Redesigning a minibinder for human proteasome subunit beta type-3

The starting design was an 88-residue helical minibinder that laid its second and fourth helices against human proteasome subunit beta type-3. All structures and binding changes described here were computed from modelled interfaces, not measured.

Target sequence: SIMSYNGGAVMAMKGKNCVAIAADRRFGIQAQMVTTDFQKIFPMGDRLYIGLAGLATDVQTVAQRLKFRLNLYELKEGRQIKPYTLMSMVANLLYEKRFGPYYTEPVIAGLDPKTFKPFICSLDLIGCPMVTDDFVVSGTCAEQMYGMCESLWEPNMDPDHLFETISQAMLNAVDRDAVSGMGVIVHIIEKDKITTRTLKARMD

Starting binder sequence: PKRDLREAVRRLRAAVDAGISSPEVIVEVAIAAHDAIVQGDERGARELMAIYARYRDGPDGELVRLLLSALERRFRQMRRQQRRRRRQ

This is the structural model for those sequences.
Amino acid sequence: SIMSYNGGAVMAMKGKNCVAIAADRRFGIQAQMVTTDFQKIFPMGDRLYIGLAGLATDVQTVAQRLKFRLNLYELKEGRQIKPYTLMSMVANLLYEKRFGPYYTEPVIAGLDPKTFKPFICSLDLIGCPMVTDDFVVSGTCAEQMYGMCESLWEPNMDPDHLFETISQAMLNAVDRDAVSGMGVIVHIIEKDKITTRTLKARMD
Amino acid sequence: PKRDLREAVRRLRAAVDAGISSPEVIVEVAIAAHDAIVQGDERGARELMAIYARYRDGPDGELVRLLLSALERRFRQMRRQQRRRRRQ
Repeated sequence: SIMSYNGGAVMAMKGKNCVAIAADRRFGIQAQMVTTDFQKIFPMGDRLYIGLAGLATDVQTVAQRLKFRLNLYELKEGRQIKPYTLMSMVANLLYEKRFGPYYTEPVIAGLDPKTFKPFICSLDLIGCPMVTDDFVVSGTCAEQMYGMCESLWEPNMDPDHLFETISQAMLNAVDRDAVSGMGVIVHIIEKDKITTRTLKARMD
Repeated sequence: PKRDLREAVRRLRAAVDAGISSPEVIVEVAIAAHDAIVQGDERGARELMAIYARYRDGPDGELVRLLLSALERRFRQMRRQQRRRRRQ
């Protein structure tokens, strides 16, 4: 499978006045692990992040093309992009190539730059979006991640509870996936701070 | 312009019968199924997904599997939201 060639896991969760986004750190080629510090989460604004799971070359290409479009958008508009507008920009980029798609399924998480309202969504590889109130998942262990999120997610989690919840969901899901894992990075996004933690999955 | 679910199904079935790679039809079916889910036509969407699943081992099987997985997750999320609203 093209999506499992490199592997990878990304998820986001909504909390009370906060959001979380997390990804594993593995880059591999089929069963062979190559690195454990591969970037899958990219900042798009002060309180807005995108996670890209899928074929690593498409992850890199999409991240680069999004950054270019985002830079142009902010120059023309003179303001930070809203999360829903970023979702539309990503949808347009993916939809242009729908008949020969990029093999990546994005996850967006952030706060509105004016109101700080939490926002999360996912898109499939042809750009069809899904906005949710609780969680979104993407990657080779998406079914395991979804099941963990269903069991663990609660409305109105504060940032510490949200961190615990997304951390448990990610760690349990990637442990059951041969092509995901080797560490997890978590970003907790609040109005006045972003807390980033790396969770160790290696024995060393 | 209307994207007719019956037309999408007919085109997909013709491609399956002919054994022809047709990523355009596969993508159009996925868009039609997405639209059906958003509009609350669960039965229509599931019928389309069932035909779609027959293609999963064909020439475009990998694309079909990815799109089917995304649609199944959308259904699961939709039912989850419906259950939460009823508890309100």

The binder's second helix covered target residues Y95, R98, F99, I126, C128 and P129. Its fourth helix began near the target's N-terminus, crossed L125 and M130, and ended in a run of polar side chains facing target D134, Y146 and E150.

The first design combined V27F and H34V in the second helix with E62L and R84Y in the fourth. Binder V27 had touched target R98, F99 and I126, while H34 met C128 and P129, E62 hydrogen-bonded to S1 and I2, and R84 formed a salt bridge with D134. The result was expected to be a weaker binder. F27 kept the same neighbours, but V34 lost steady contact, L62 only touched target I2, and Y84 grazed W153. The lost polar bonds may have contributed.

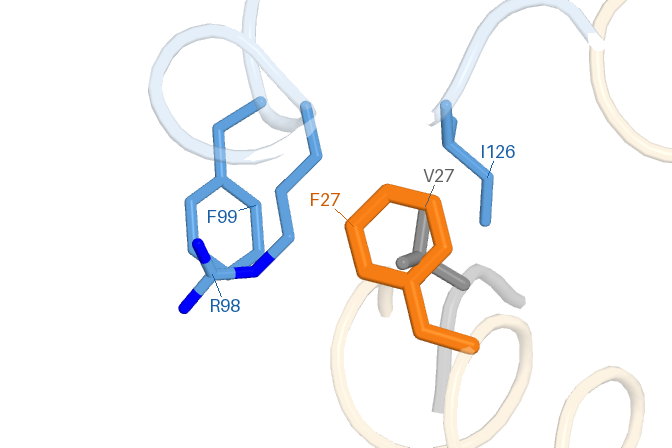
V27F beside target R98, F99 and I126, with the old side chain in gray, the new one in orange and target residues in blue. These views use one predicted model apiece and draw its polar contacts as dashes; a bond that most other predictions lack is treated as absent in the text.

Again from the start, R74F, Q77M and R80Y changed the fourth helix. R74 had bonded to the backbone of target P129, Q77 to D134 and Y146, and R80 to D134. A far weaker binder was expected, and no reliable bound arrangement emerged. Removing so much hydrogen bonding at once was a plausible cause.

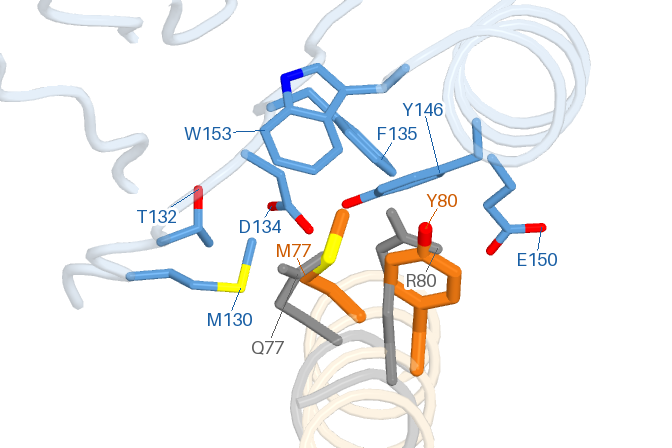
Q77M and R80Y near target M130, D134, F135, Y146 and E150.

Next came P23M, V27F and R80N. Binder P23 had skimmed target F99, V27 lay against R98, F99 and I126, and R80 paired with D134 beside F135. This design was expected to be a stronger binder and became the best design so far. M23 settled against target F99, F27 kept the valine's partners, and N80 hydrogen-bonded to Y146 and E150. Better cover of the greasy F99 ring or the new bonds could have helped.

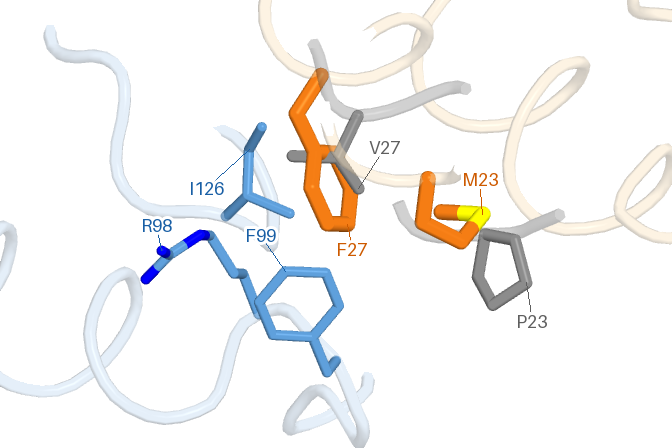
V27F and P23M with target R98, F99 and I126.

On that new background, F27V restored the valine where the ring had met target R98, F99 and I126. Expected binding was about the same, and F27 stayed. The valine reached target R98 and F99 but not I126, suggesting that the ring had not been the main source of the earlier gain.

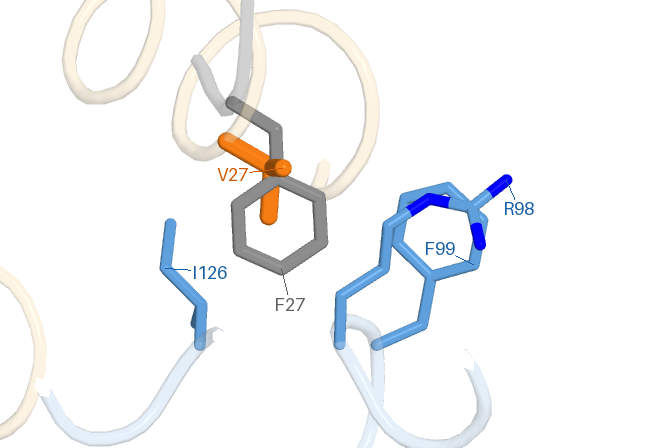
F27V next to target R98, F99 and I126.

N80W replaced the binder asparagine that bonded to target Y146 and E150. The design was expected to be a weaker binder. Tryptophan spread over target D134, F135, E150 and W153 and bonded to the E150 backbone, but the bond to Y146 went, as did some distant contacts made by the second helix. In this setting, the bulky ring may have shifted how the binder sat.

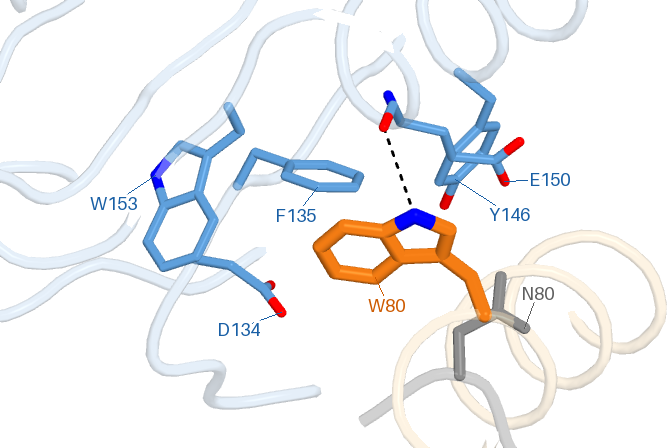
N80W among target D134, F135, Y146, E150 and W153.

In the second helix, E24W replaced a glutamate that rested on target F99. A weaker binder was expected here. Although aromatic rings often pair well, W24 found no lasting contact with the target, perhaps because its ring could not fit where the slender glutamate had lain.

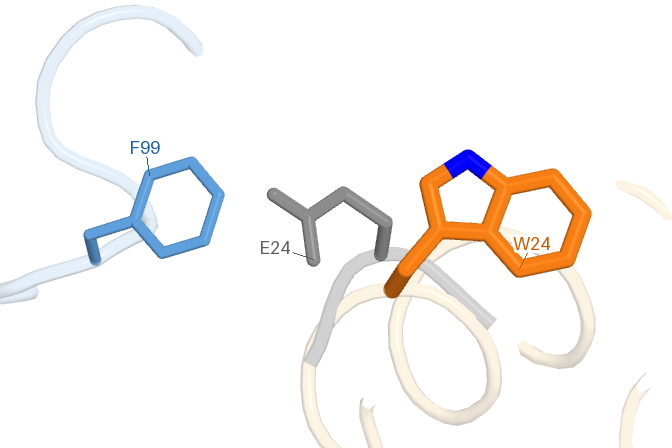
E24W beside target F99.

H34W enlarged a binder histidine that touched target C128 and P129 and hydrogen-bonded to the P129 backbone. This was expected to be a much weaker binder, with no dependable placement on the target. A backbone bond demands a close, well-aimed approach, which the larger ring probably could not manage.

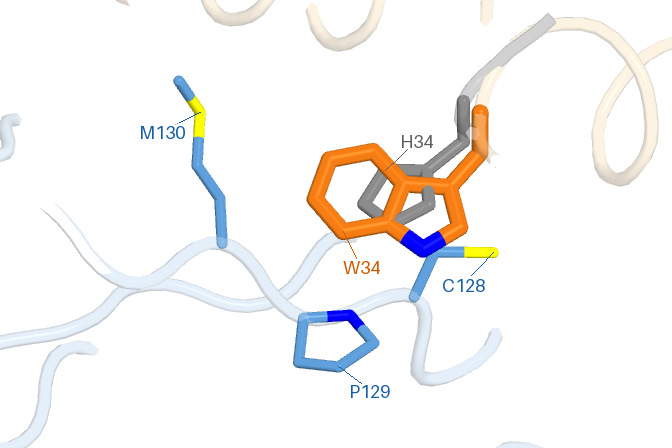
H34W with target C128, P129 and M130.

M78D put an acid in the fourth helix, where methionine had only brushed target M130. The prediction was for a far weaker binder, without a settled bound structure. So slight a contact did not explain the loss, though aspartate is a poor helix former and its charge is costly near a nonpolar surface.

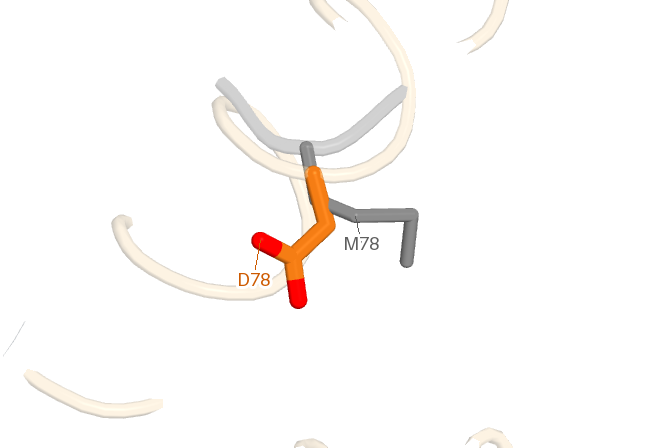
M78D, with no target residue close enough to be drawn.

Binder I31 leaned on target Y95, and I31F gave it an aromatic ring. The design was expected to be a slightly weaker binder. F31 reached target I126 and C128 as well as Y95, but binder E24 came off F99 and H34 fitted less closely against P129. The ring seemed to gain its contacts at its neighbours' expense.

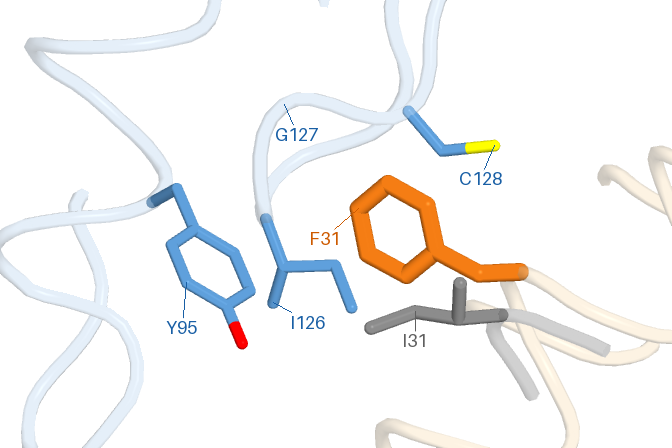
I31F near target Y95, I126 and C128.

R74L replaced an arginine that, in the best design so far, hydrogen-bonded to target S122 and the backbones of S122 and C128 while lying along M130. A much weaker binder was expected, and the complex could not be modelled with confidence. Leucine is shorter and its side chain cannot donate hydrogen bonds, so it probably left this site unsatisfied.

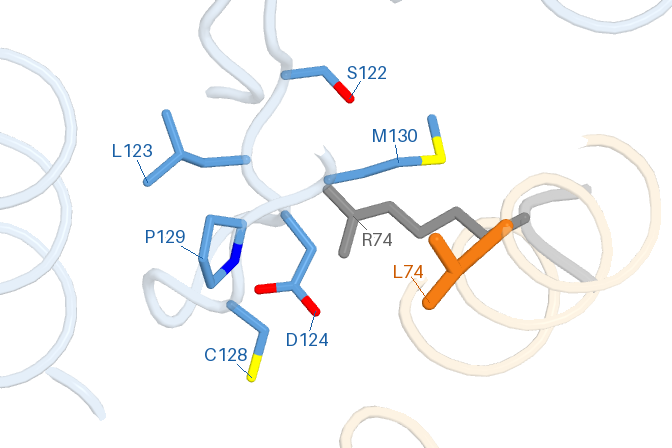
R74L facing target S122, C128 and M130.

Q77L removed a binder amide that bonded to target D134 and the F135 backbone, next to Y146. This design was expected to be a far weaker binder. Leucine nestled among target M130, T132, F135 and Y146, and its backbone still bonded to Y146. Nonpolar contact apparently could not make up for the amide's hydrogen bonds.

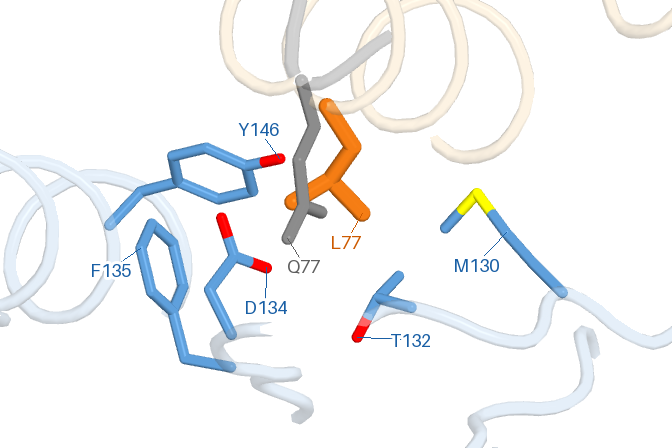
Q77L among target M130, T132, D134, F135 and Y146.

E24L put a medium-sized hydrophobic side chain in place of the binder glutamate on target F99. It was expected to give a weaker binder. Like tryptophan, leucine failed to stay in contact, so greasiness alone seemed a poor substitute. Glutamate's charge may have suited the nearby target R98, although no salt bridge was seen.

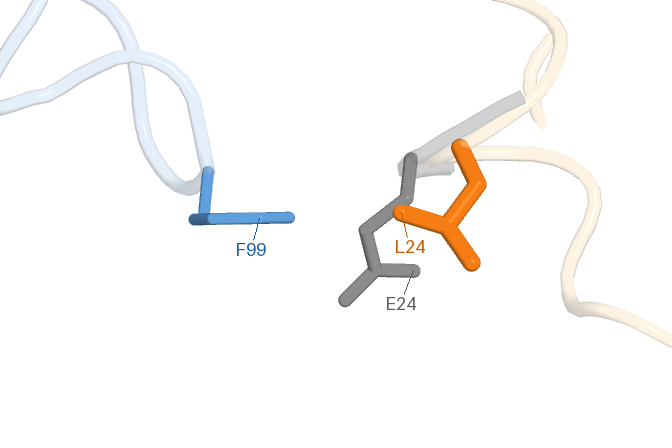
E24L beside target F99.

The next design combined L12F, A70I, E72Q and N80W. Binder L12, in the first helix, and E72 had no regular target partners, A70 lightly met target E105 and D124, and N80 bonded to Y146 and E150. Expected to be a slightly stronger binder, it became the best design so far, with all four replacements carried forward. I70 pressed against target E105 and D124, and W80 covered D134, F135, E150 and W153. Since N80W alone had hurt, its companions apparently offset or altered its effect. Space filling by I70 was plausible but was not tested separately.

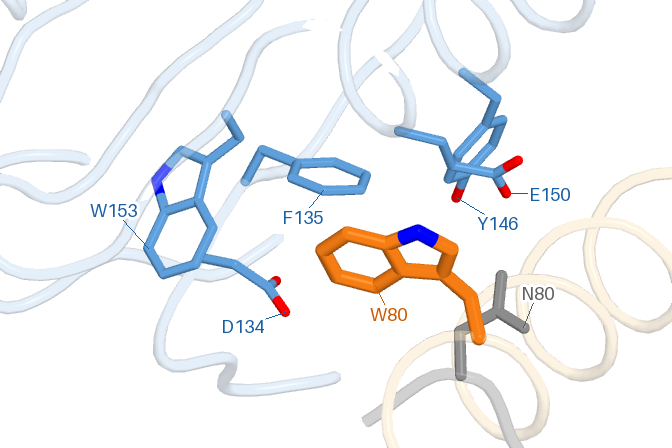
N80W with target D134, F135, Y146, E150 and W153.

R74Q offered a shorter, neutral polar group in place of the arginine bonded to target S122 and C128. The expectation was a far weaker binder. Q74 retained only the contact with target M130, and binder R73 lost its salt bridge to E105. Polarity without enough reach seemed of little use here.

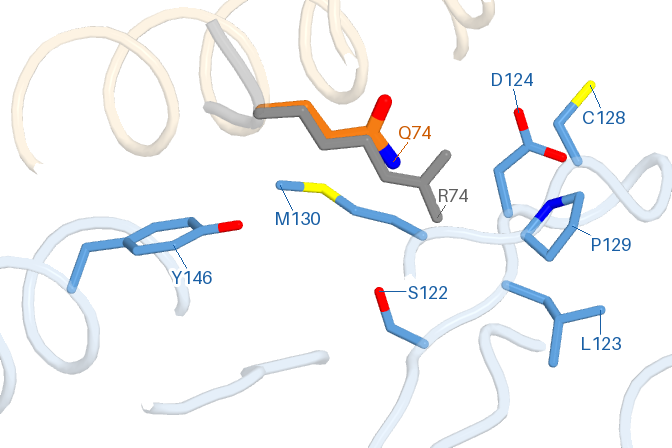
R74Q near target S122, C128 and M130.

M23P, I26V and E28D in the second helix were then joined by D60Y in a loop. Of the old residues, only M23 had steadily touched the target, at F99. No real change in binding was expected, and the set was not kept. Proline also met target F99, while the others remained out of contact, suggesting that methionine was not essential.

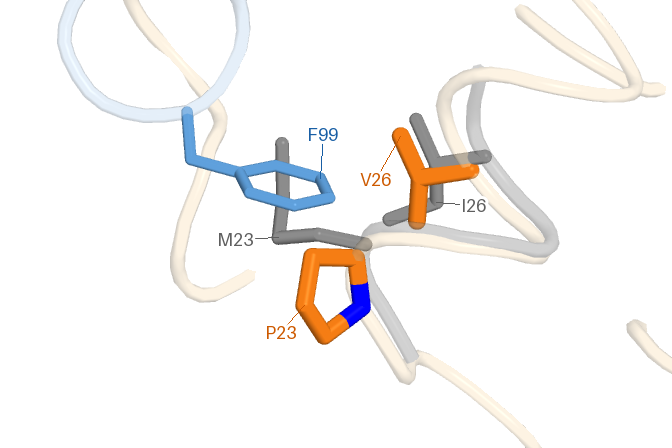
M23P and I26V with target F99.

Another design brought together F27V, V38L and R74W. Binder F27 had covered target R98, F99 and I126, V38 had grazed P129, and R74 had bonded to S122 and C128. It was expected to be a weaker binder. V27 kept the ring's partners, L38 reached target M130, and W74 lay across L123, D124, C128 and M130. The missing arginine bonds may have mattered, as may binder L67's departure from target L125 and I126, but no single replacement could be blamed.

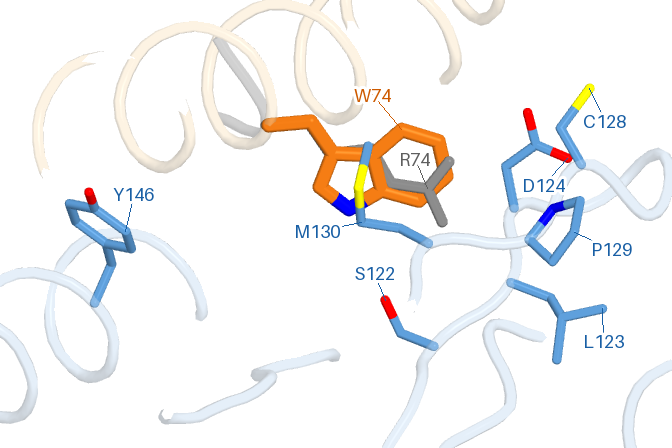
R74W among target S122, L123, D124, C128 and M130.

R74V placed a small, branched side chain where arginine had stretched to target S122 and C128. A much weaker binder was expected. Valine touched only target M130, as glutamine had, which supported the idea that this position needed reach.

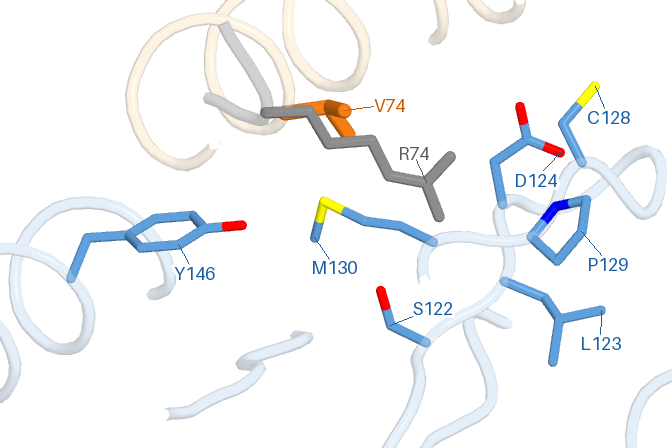
R74V facing target S122, C128 and M130.

R76K kept the positive charge of a fourth-helix residue that formed salt bridges with target E143 and E150. The design was expected to be a stronger binder and became the best design so far. Lysine held target E143 and lay against Y146, while binder R73 reached V137, the Q77 backbone bonded to Y146 again, and R84 regained D134. The slimmer tip may have let this stretch of helix sit more snugly.

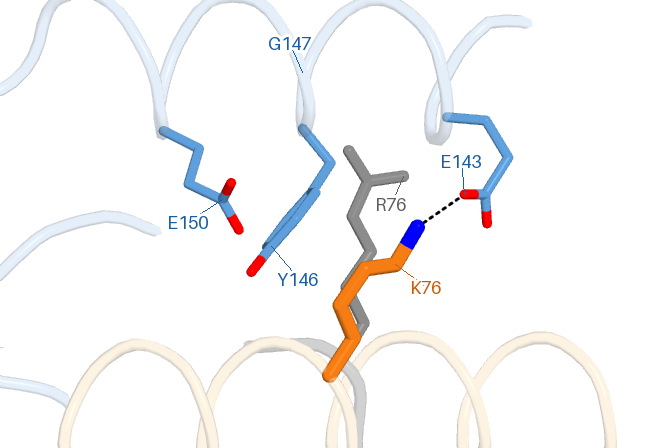
R76K beside target E143, Y146 and E150.

From there, F27V, R74W and K76R were combined. Binder F27 had touched target R98, F99 and I126, R74 had bonded to S122 and C128, and K76 had met E143 and Y146. Expected binding was essentially unchanged, and the replacements were not adopted. V27 lost target I126, R76 paired with E150, and W74 again covered L123, D124, C128 and M130. Tryptophan's broad face may have stood in for arginine's bonds in this combination, as smaller side chains had not.

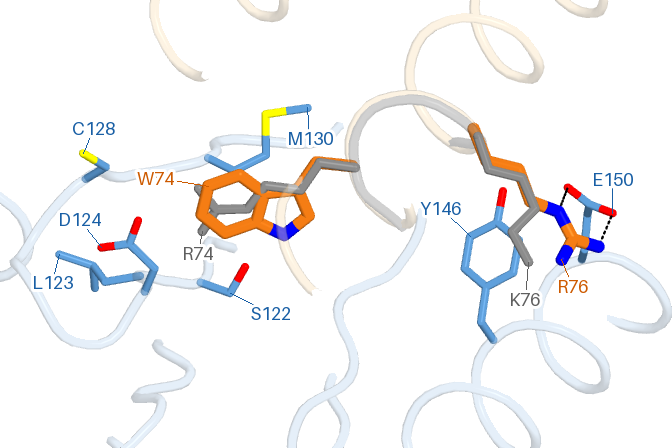
R74W and K76R with target L123, D124, C128, M130, Y146 and E150.

The best design overall was the one that introduced R76K. It differed from the start by L12F, P23M, V27F, A70I, E72Q, R76K and R80W, had a confidently predicted interface, and was expected to be a far stronger binder than the starting design.

Final binder sequence: PKRDLREAVRRFRAAVDAGISSMEVIFEVAIAAHDAIVQGDERGARELMAIYARYRDGPDGELVRLLLSILQRRFKQMRWQQRRRRRQ

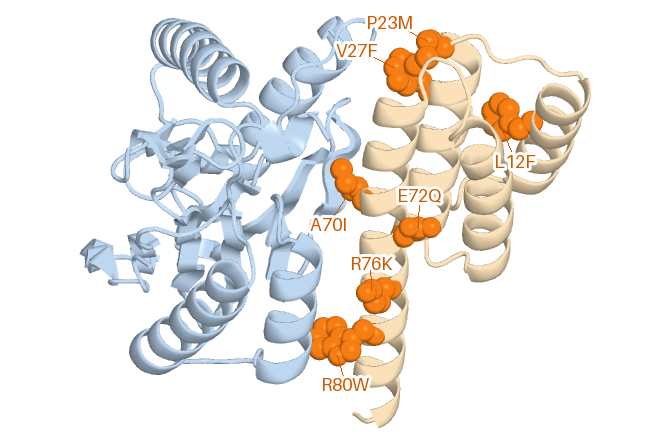
The whole final complex, with the target in pale blue, the binder in pale orange and side chains that differ from the start as orange spheres.

For this target, the predictions favored well-placed hydrogen bonds at the heart of the interface: binder H34 to the backbone of target P129, R74 to S122 and C128, and Q77 to D134 and F135. Around them, binder M23, F27 and I31 covered the patch containing target Y95 and F99, with some freedom at positions 23 and 27, while binder L63, L66, L67 and I70 supplied nonpolar contact from the fourth helix. Positive charges at binder positions 73, 76 and 84 met target E105, E143 and D134, with lysine preferred to arginine at 76.

The predictions went against shortening binder R74, making Q77 or E24 hydrophobic, enlarging H34 or, more mildly, I31, and placing aspartate at 78. Tryptophan at 74 or 80 was tolerated only in certain combinations. Overall, they favored keeping the central polar contacts intact over adding hydrophobic bulk just to touch more of the target.